# Mutating a nanobody against a gamma-glutamylcyclotransferase AIG2-like protein

The target is a gamma-glutamylcyclotransferase AIG2-like domain-containing protein.

Target sequence: MARRTGKKATQERLYIAYGSNLNLPQMERRCPTAKVVGSSEIKNYELLFRGVATVEPKEGASVPVLLWKIEALDEAALDRYEGWPHLYRKEMMDVELEGKRISAMVYVMNDVRFLGMPSESYYKVIEEGYQTAGFDTAVLEHALERTEEMMKQEESQYQQQRFHDLDGFHL

Starting nanobody, numbered sequentially along the chain: EVKLVESGGGLVQPGGSLRLSCAASGSISSLDIVGWYRQTPGKQRDLVADINRDDSILYGDSVKGRFTISRDNTKNTVYLQMNSLKPEDTAVYYCYGNRYGGPDYWGQGTQVTVSS

The two are predicted to dock like this:
């Protein structure tokens, strides 16, 4: 046996959802033993889309979230659906719930995808989750606008770098 | 887009067998997870079995040991071999697909009825 004593083998974990796992019917199918414990926000992050949802640092911004209590089998299921560790990585973030600081796990996308708008069906799943949780859907609309704006900025920066690099060609 | 179409459902006696097929109209290899869910009236869809891109397989507890999932990427098809069928296996069976982080894709469903 390589593991420590079995007393901690089934310890529960807190999980932060900011995207499609806000959708309660989806979570019930994926993680039948998971339970919502409340809502909060992750401060100094913004919601963006790289085809699917992620969060990235942004001073002064925040993203509304649900906190889930999950068991080891629930986390194993989430790892499958999130494509961990290749598509998403796990991080620990502090959030406030009922006046207490809580450390919880969150999936954050690795730097492996360009910014890109979500499909309509995927966006509807998140939107349904927002509505059920009582979150302001204007946050989702802003995330779409921010994603599109940043896509245009990346394209402009690429064109500007191309003109600079034509004298020395590096691409 | 991938479209999923199930076939092979029907009426079977307890203890019998059925083989379900799911044909994909797009490339099934573009999906990270493929598999089967089932639904009885008034209830949510329950996982029956799935296969990940890395070929790992997950079965629902109630079907483990009786059902076998497989796929054939060259035929764009996912199979569910169902043995030792019980009346409680009666349900609409849905083919299922997913890309990591993305939405679920569903077929229209095929009815399986297990009764004497």
């Amino acid at each position: 046996m390589a593991r420590r004593t079995g007393k901690k083998a089934t310890q529960e974990r807190l999980y932060i959802a900011y995207g499609s796992n806000l959708n309660l019917p989806q979570m019930e199918r994926r993680c039948p033993t998971a339970k919502v414990v409340g809502s909060s926000e992750i401060k100094n992050y913004e919601l963006l889309f790289r085809g699917v949802a992620t969060v990235e640092p942004k001073e002064g911004a925040s993203v509304p979230v649900l906190l889930w209590k999950i068991e080891a089998l629930d986390e194993a299921a989430l790892d499958r659906y999130e494509g961990w560790p290749h598509l998403y990585r796990k991080e620990m973030m502090d959030v406030e719930l009922e006046g207490k600081r809580i450390s919880a796990m969150v999936y954050v996308m690795n730097d492996v995808r360009f910014l890109g708008m979500p499909s309509e069906s995927y966006y509807k799943v998140i939107e349904e989750g927002y509505q059920t949780a009582g979150f302001d859907t204007a946050v989702l609309e802003h995330a779409l606008e921010r994603t599109e704006e940043m896509m245009k900025q990346e394209e402009s920066q690429y064109q500007q770098q191309r003109f600079h690099d034509l004298d020395g060609f590096h691409l | 887009e991938v479209k999923l179409v199930e076939s092979g459902g029907g009426l079977v006696q307890p203890g019998g067998s059925l083989r379900l097929s799911c044909a994909a109209s797009g490339s099934i290899s573009s999906l990270d997870i493929v598999g089967w869910y089932r639904q009885t009236p008034g209830k949510q869809r329950d996982l029956v079995a799935d296969i990940n891109r890395d070929d790992s397989i997950l079965y629902g507890d109630s079907v483990k040991g009786r059902f076998t999932i497989s796929r054939d990427n060259t035929k764009n098809t996912v199979y569910l071999q169902m043995n030792s069928l019980k009346p409680e296996d009666t349900a609409v069976y849905y083919c299922y697909g997913n890309r990591y982080g993305g939405p679920d894709y569903w077929g229209q469903g095929t009815q399986v009825t297990v009764s004497s």

All structures and binding outcomes here are computed estimates, and none has been measured.

## CDR3 near the target's Arg30 and Tyr122

The first variant is G102K, in the binder's CDR3, where Gly102 only grazes the target's Arg30, Val52 and Tyr122. If we introduce G102K, the prediction is much looser binding than for the starting design, our current lead. The model finds no reliable placement for this binder. Lysine may be too bulky here, or the loop may need a backbone conformation that comes easily only to glycine.

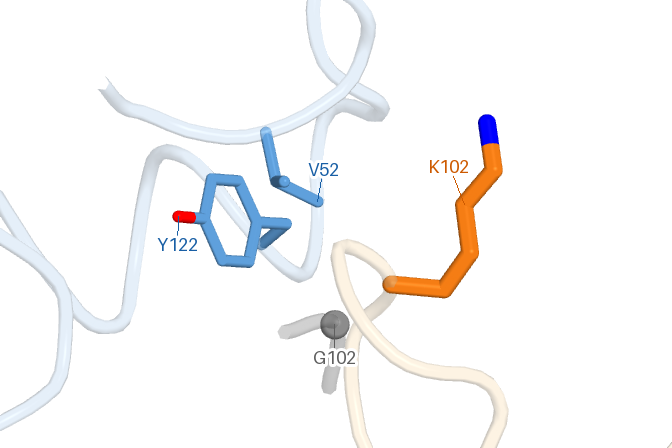
G102K laid onto the earlier pose near the target's Val52 and Tyr122, with the old side chain in gray, the new one in orange and target residues in blue. The close-ups each come from a single predicted structure, whose polar contacts are dashed; some don't hold up in repeat predictions, and the text doesn't count them.

G102D gives the same glycine, close to the target's Arg30, a shorter, acidic side chain. This variant's predicted affinity sinks far below that of the current lead. Again there is no trustworthy pose. Since both charges fare badly, I suspect that space or backbone geometry matters more than the sign of the charge.

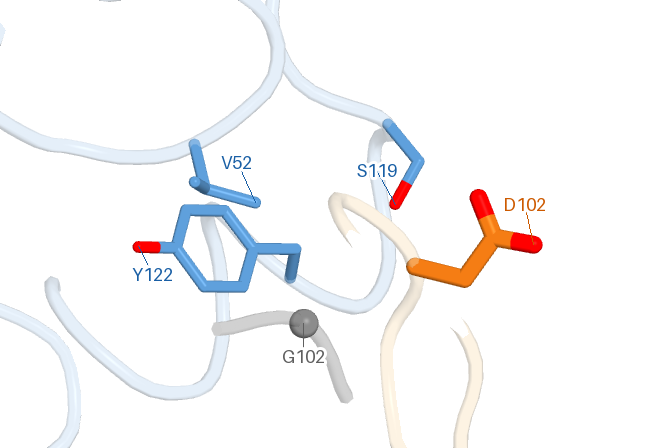
G102D laid onto the earlier pose, with the target's Val52, Ser119 and Tyr122.

At the base of CDR3, the binder's Tyr96 makes glancing contact with the target's Arg30. With Y96R installed, the nanobody is expected to be a far inferior binder. Its position on the target becomes uncertain. A positive charge near Arg30 could be repelled, and the tyrosine ring may also support the loop.

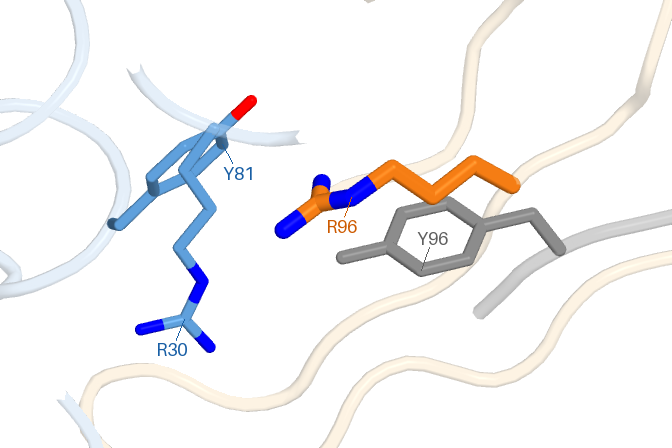
Y96R with the target's Arg30 and Tyr81.

## CDR2 at the target's Arg80

D50N, N52K and I57V arrive together in CDR2. The binder's Asp50 forms a salt bridge with the target's Arg80, while Asn52 hydrogen-bonds to that arginine and Ile57 just brushes it. On this prediction, the combination would make binding much weaker. No convincing complex emerges. Removing an acid and adding a base beside an arginine is a plausible cause, though the mutations cannot be judged separately.

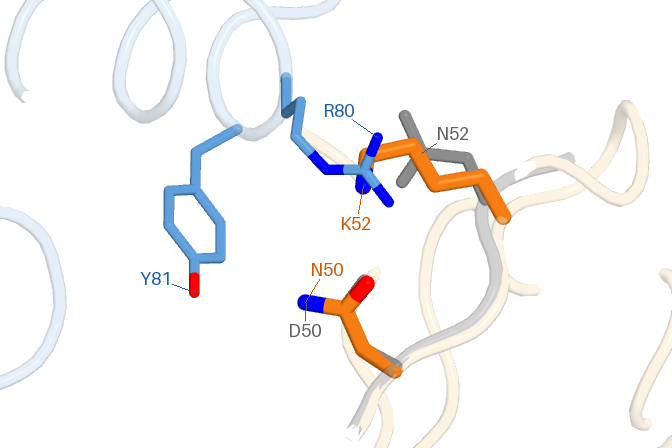
N52K and D50N laid onto the earlier pose, with the target's Arg80 and Tyr81.

## CDR3 and its neighboring loops

The binder's Pro103 lightly touches the target's Ser119, Ser121 and Tyr122, and P103F replaces it with an aromatic residue. Here the computed binding is weaker than that of the current lead. The pose is too uncertain to read contacts from, but proline may be holding a bend in the loop that phenylalanine does not.

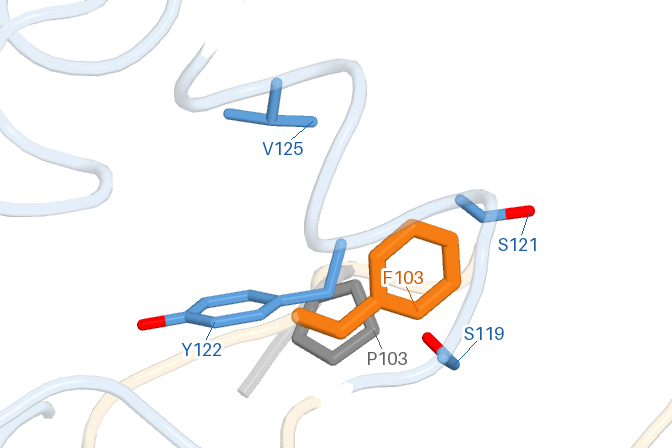
P103F with the target's Ser119, Ser121, Tyr122 and Val125.

I33T, N52Q and Y100F change one residue in each CDR. The binder's Ile33 rests against the target's Tyr81, Asn52 hydrogen-bonds to the target's Arg80, and Tyr100 lies against the target's Arg80 and Gly83. With these mutations, the modelled association seems to improve, and this variant becomes the current lead.

The binder's Thr33 now only skims the target's Arg80. Gln52 leans on that arginine and hydrogen-bonds to its backbone, while Phe100 settles against the target's Glu82 and Gly83. Glutamine's extra reach may help, as may a ring with no hydroxyl to accommodate, but the gain belongs to the set as a whole.

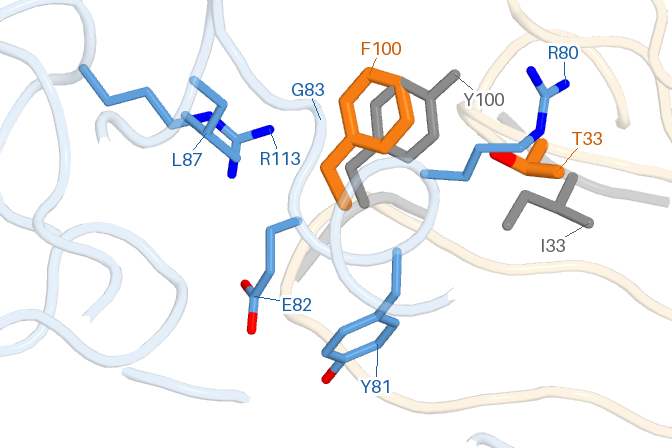
Y100F and I33T with the target's Arg80, Tyr81, Glu82 and Gly83.

## The Arg80 side chain and the Tyr81 backbone

In CDR2, the binder's Leu58 lies against the target's Arg80. If we introduce L58R, we can expect much looser binding. The model cannot settle on a pose. Leucine probably suits the hydrocarbon portion of the arginine side chain, whereas another arginine brings like charges together.

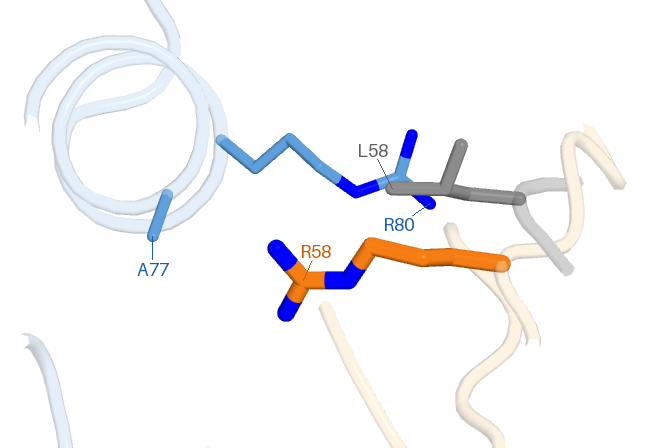
L58R with the target's Ala77 and Arg80.

The next variant combines D54A, G101P and G102I. The binder's Asp54 has no consistent contact with the target. Gly101 makes backbone-to-backbone hydrogen bonding with the target's Tyr81, and its backbone also bonds to the Tyr81 and Tyr122 side chains; the Gly102 backbone bonds to Tyr81 too. The variant's predicted affinity falls far below that of the current lead.

No dependable pose remains. Proline lacks an amide hydrogen and restricts the backbone, and isoleucine adds branched bulk, so either could upset this network. The contribution of D54A is unknown.

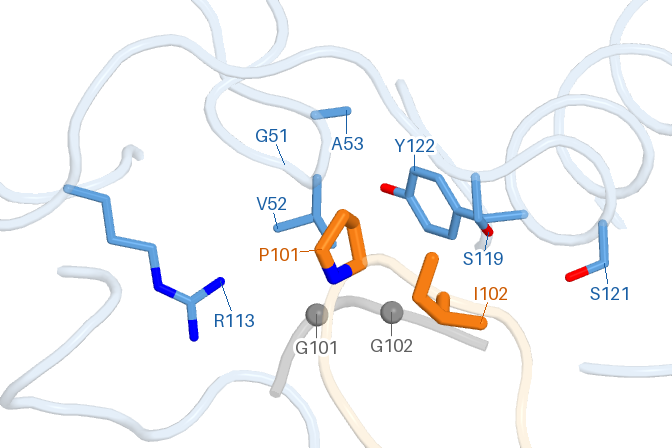
G101P and G102I laid onto the earlier pose, with the target's Val52, Ala53, Ser119 and Tyr122.

L58F, G102P and D104S alter binder residues that respectively lie against the target's Arg80, hydrogen-bond through the backbone to its Tyr81, and form a salt bridge with its Arg30. With these installed, the nanobody is predicted to be a much poorer binder. It has no well-defined placement. A larger ring, a stiffer backbone and a lost charge could each be responsible.

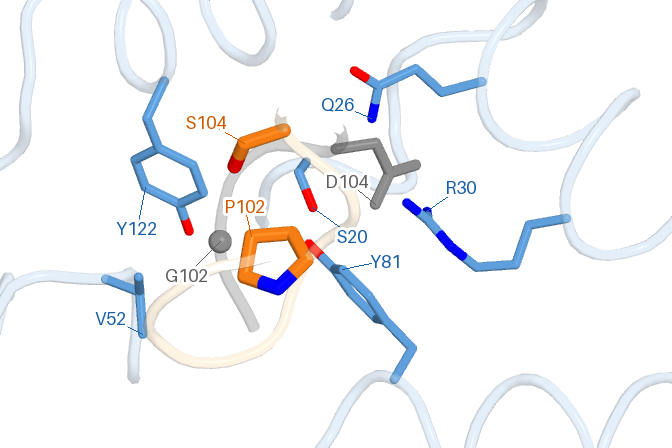
G102P and D104S laid onto the earlier pose, with the target's Arg30, Val52, Tyr81 and Tyr122.

G101R changes only the binder's Gly101, whose backbone bonds to the target's Tyr81 and Tyr122. On this prediction, G101R would make binding far weaker. The model offers no credible pose, perhaps because a long, charged side chain cannot fit where the loop approaches the target so closely.

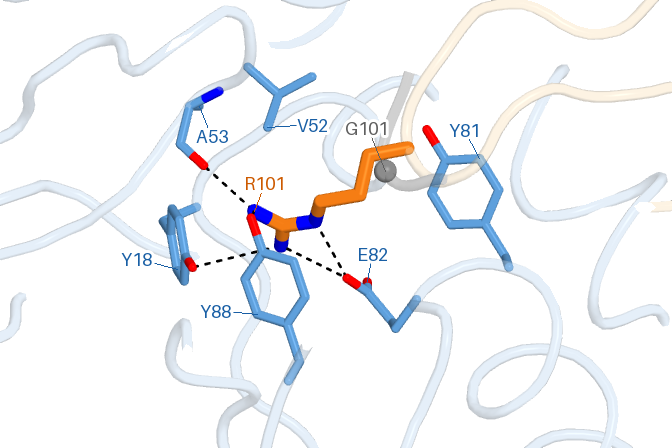
G101R with the target's Val52, Tyr81, Glu82 and Tyr88.

G101S puts serine in place of that same glycine, beside the target's Tyr81 and Tyr122. Its computed binding is stronger than that of the current lead, and the mutation is carried forward.

The binder's Ser101 keeps the backbone bonding to the target's Tyr81, nestles against the target's Val52 and Tyr88, and adds hydrogen bonds to its Glu82 and Tyr88. Elsewhere, the binder's Asn98 loses its packing against Tyr81. I read this as a small polar pocket, with room for a hydroxyl but not for arginine.

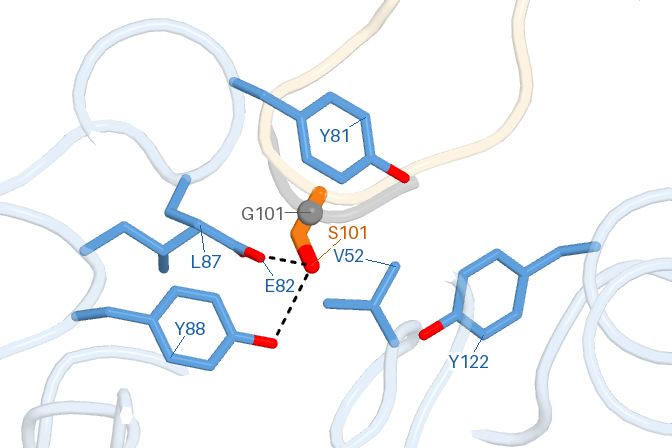
G101S with the target's Val52, Tyr81, Glu82 and Tyr88.

## The target's arginines: Arg29, Arg30 and Arg80

In the current lead, the binder's Asp104 forms salt bridges with both Arg29 and Arg30 on a target helix. With D104P, the modelled association seems to deteriorate sharply. No pose can be assigned with confidence. Proline removes the partner for those arginines and may also distort the end of CDR3.

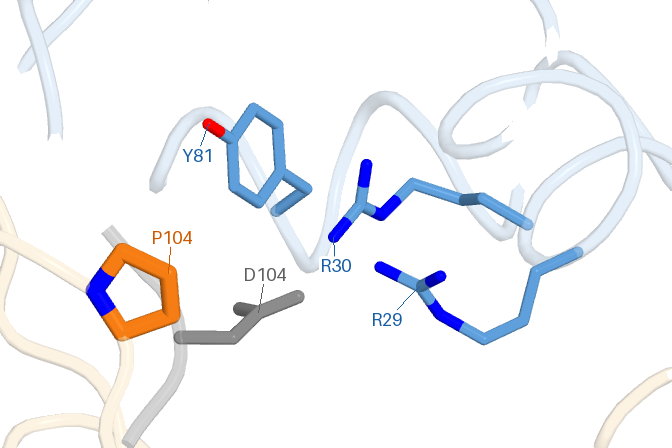
D104P laid onto the earlier pose, with the target's Arg29, Arg30 and Tyr81.

L58K returns to the binder leucine that rests on the target's Arg80. If we introduce L58K, the model points to much looser binding. The placement is again unresolved. As with arginine, charge repulsion is plausible, although losing leucine's particular fit would also be consistent with the phenylalanine-containing variant.

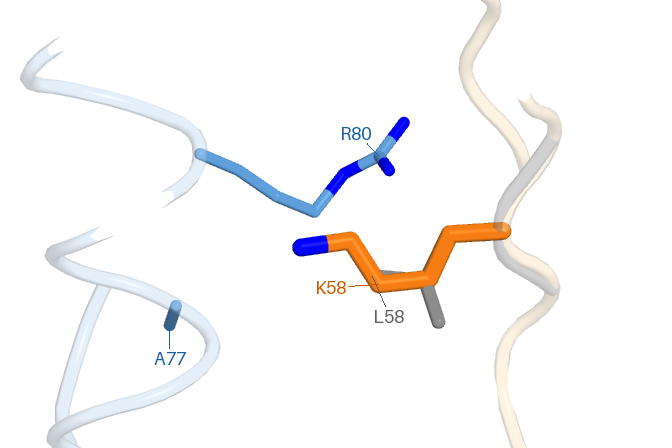
L58K laid onto the earlier pose, with the target's Ala77 and Arg80.

D104E lengthens the binder's Asp104, the partner of the target's Arg29 and Arg30, by a methylene group. This variant's predicted affinity rises far above that of the current lead, and it takes over that role.

The binder's Glu104 bridges the same arginines, so the contacts alone do not explain the size of the gain. The longer, more flexible side chain may present its carboxylate with better geometry or less strain on the loop.

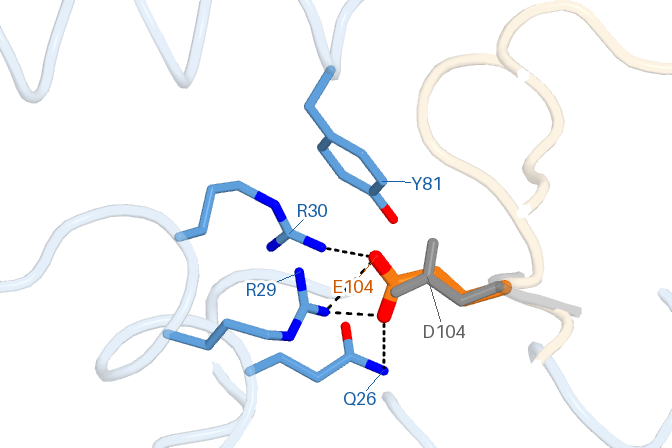
D104E with the target's Gln26, Arg29, Arg30 and Tyr81.

## The surface around the target's Arg80 to Gly83

The binder's Phe100 sits against the target's Glu82 and Gly83. With F100E installed, the nanobody is expected to prove a markedly inferior binder.

Glu100 still touches the target's Gly83 and reaches its Leu87, but no longer packs against Glu82. The binder's Arg45 and Asn98 gain contacts with the target's Arg29 and Tyr81, respectively, without making up the loss. This patch probably prefers a broad, neutral ring, and an acid near the target's Glu82 may be repelled.

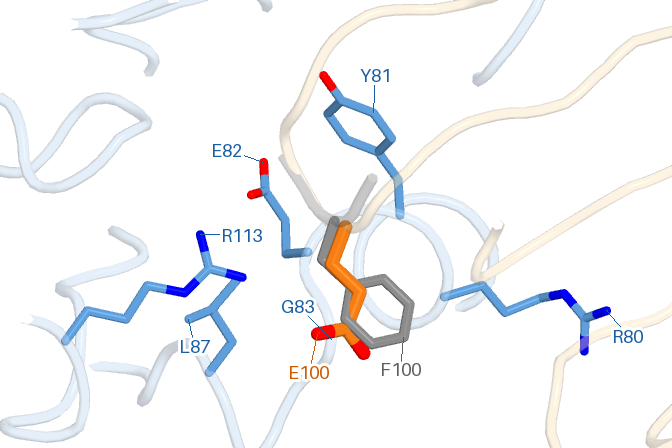
F100E with the target's Arg80, Glu82, Gly83 and Leu87.

D50N, S56R and G102L come as a set. The binder's Asp50 is salt-bridged to the target's Arg80, Ser56 is in marginal contact with it, and the Gly102 backbone hydrogen-bonds to the target's Tyr81. On this prediction, the set would make binding much weaker.

The nanobody adopts a different pose. Its Asn50 hydrogen-bonds to the backbone of the target's Val112. Its Arg56 lies against the target's Phe114 and Tyr158, bonds to the Leu115 backbone and pairs with Glu154, while the binder's Leu102 scarcely reaches the target's Tyr81. These contacts presumably do not repay the loss of the original arrangement, though no one mutation can be singled out.

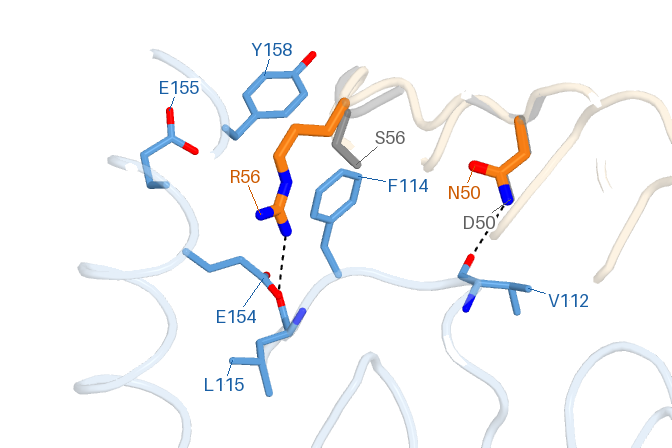
S56R and D50N with the target's Val112, Phe114, Leu115, Glu154 and Tyr158, the old binder laid onto the new pose.

## What this target wants from a binder

The best design overall carries I33T, N52Q, Y100F, G101S and D104E. It is predicted to bind far better than the starting nanobody, with a confidently modelled interface.

Final sequence: EVKLVESGGGLVQPGGSLRLSCAASGSISSLDTVGWYRQTPGKQRDLVADIQRDDSILYGDSVKGRFTISRDNTKNTVYLQMNSLKPEDTAVYYCYGNRFSGPEYWGQGTQVTVSS

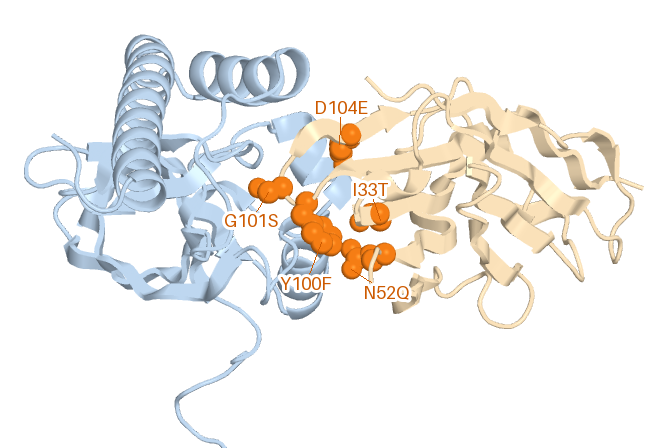
The final complex, with the target in pale blue, the binder in pale orange and side chains that differ from the start as orange spheres.

The predictions favor acids opposite the target's arginines: glutamate at binder position 104 for Arg29 and Arg30, and aspartate at 50 for Arg80. The binder's Gln52 and Leu58 complete the setting around Arg80, although Asp50 and Gln52 were never tested in isolation. From the framework, the binder's Gln44 hydrogen-bonds to the target's Glu28, and Trp106 lies against the target's Arg29.

In CDR3, they favor an aromatic residue at 100 against the target's Glu82 and Gly83, and a small hydroxyl side chain at 101 to bond with its Glu82 and Tyr88. Glycine at 102 keeps a backbone bond to the target's Tyr81, and proline at 103 rests on the target's Tyr122.

They disfavor positive charge at binder positions 58 and 96, an acid at 100, arginine at 101, phenylalanine at 103 and loss of the acid at 104. Every variant that replaces the binder's Gly102, alone or in combination, is predicted to bind much more weakly, so that glycine is best left in place.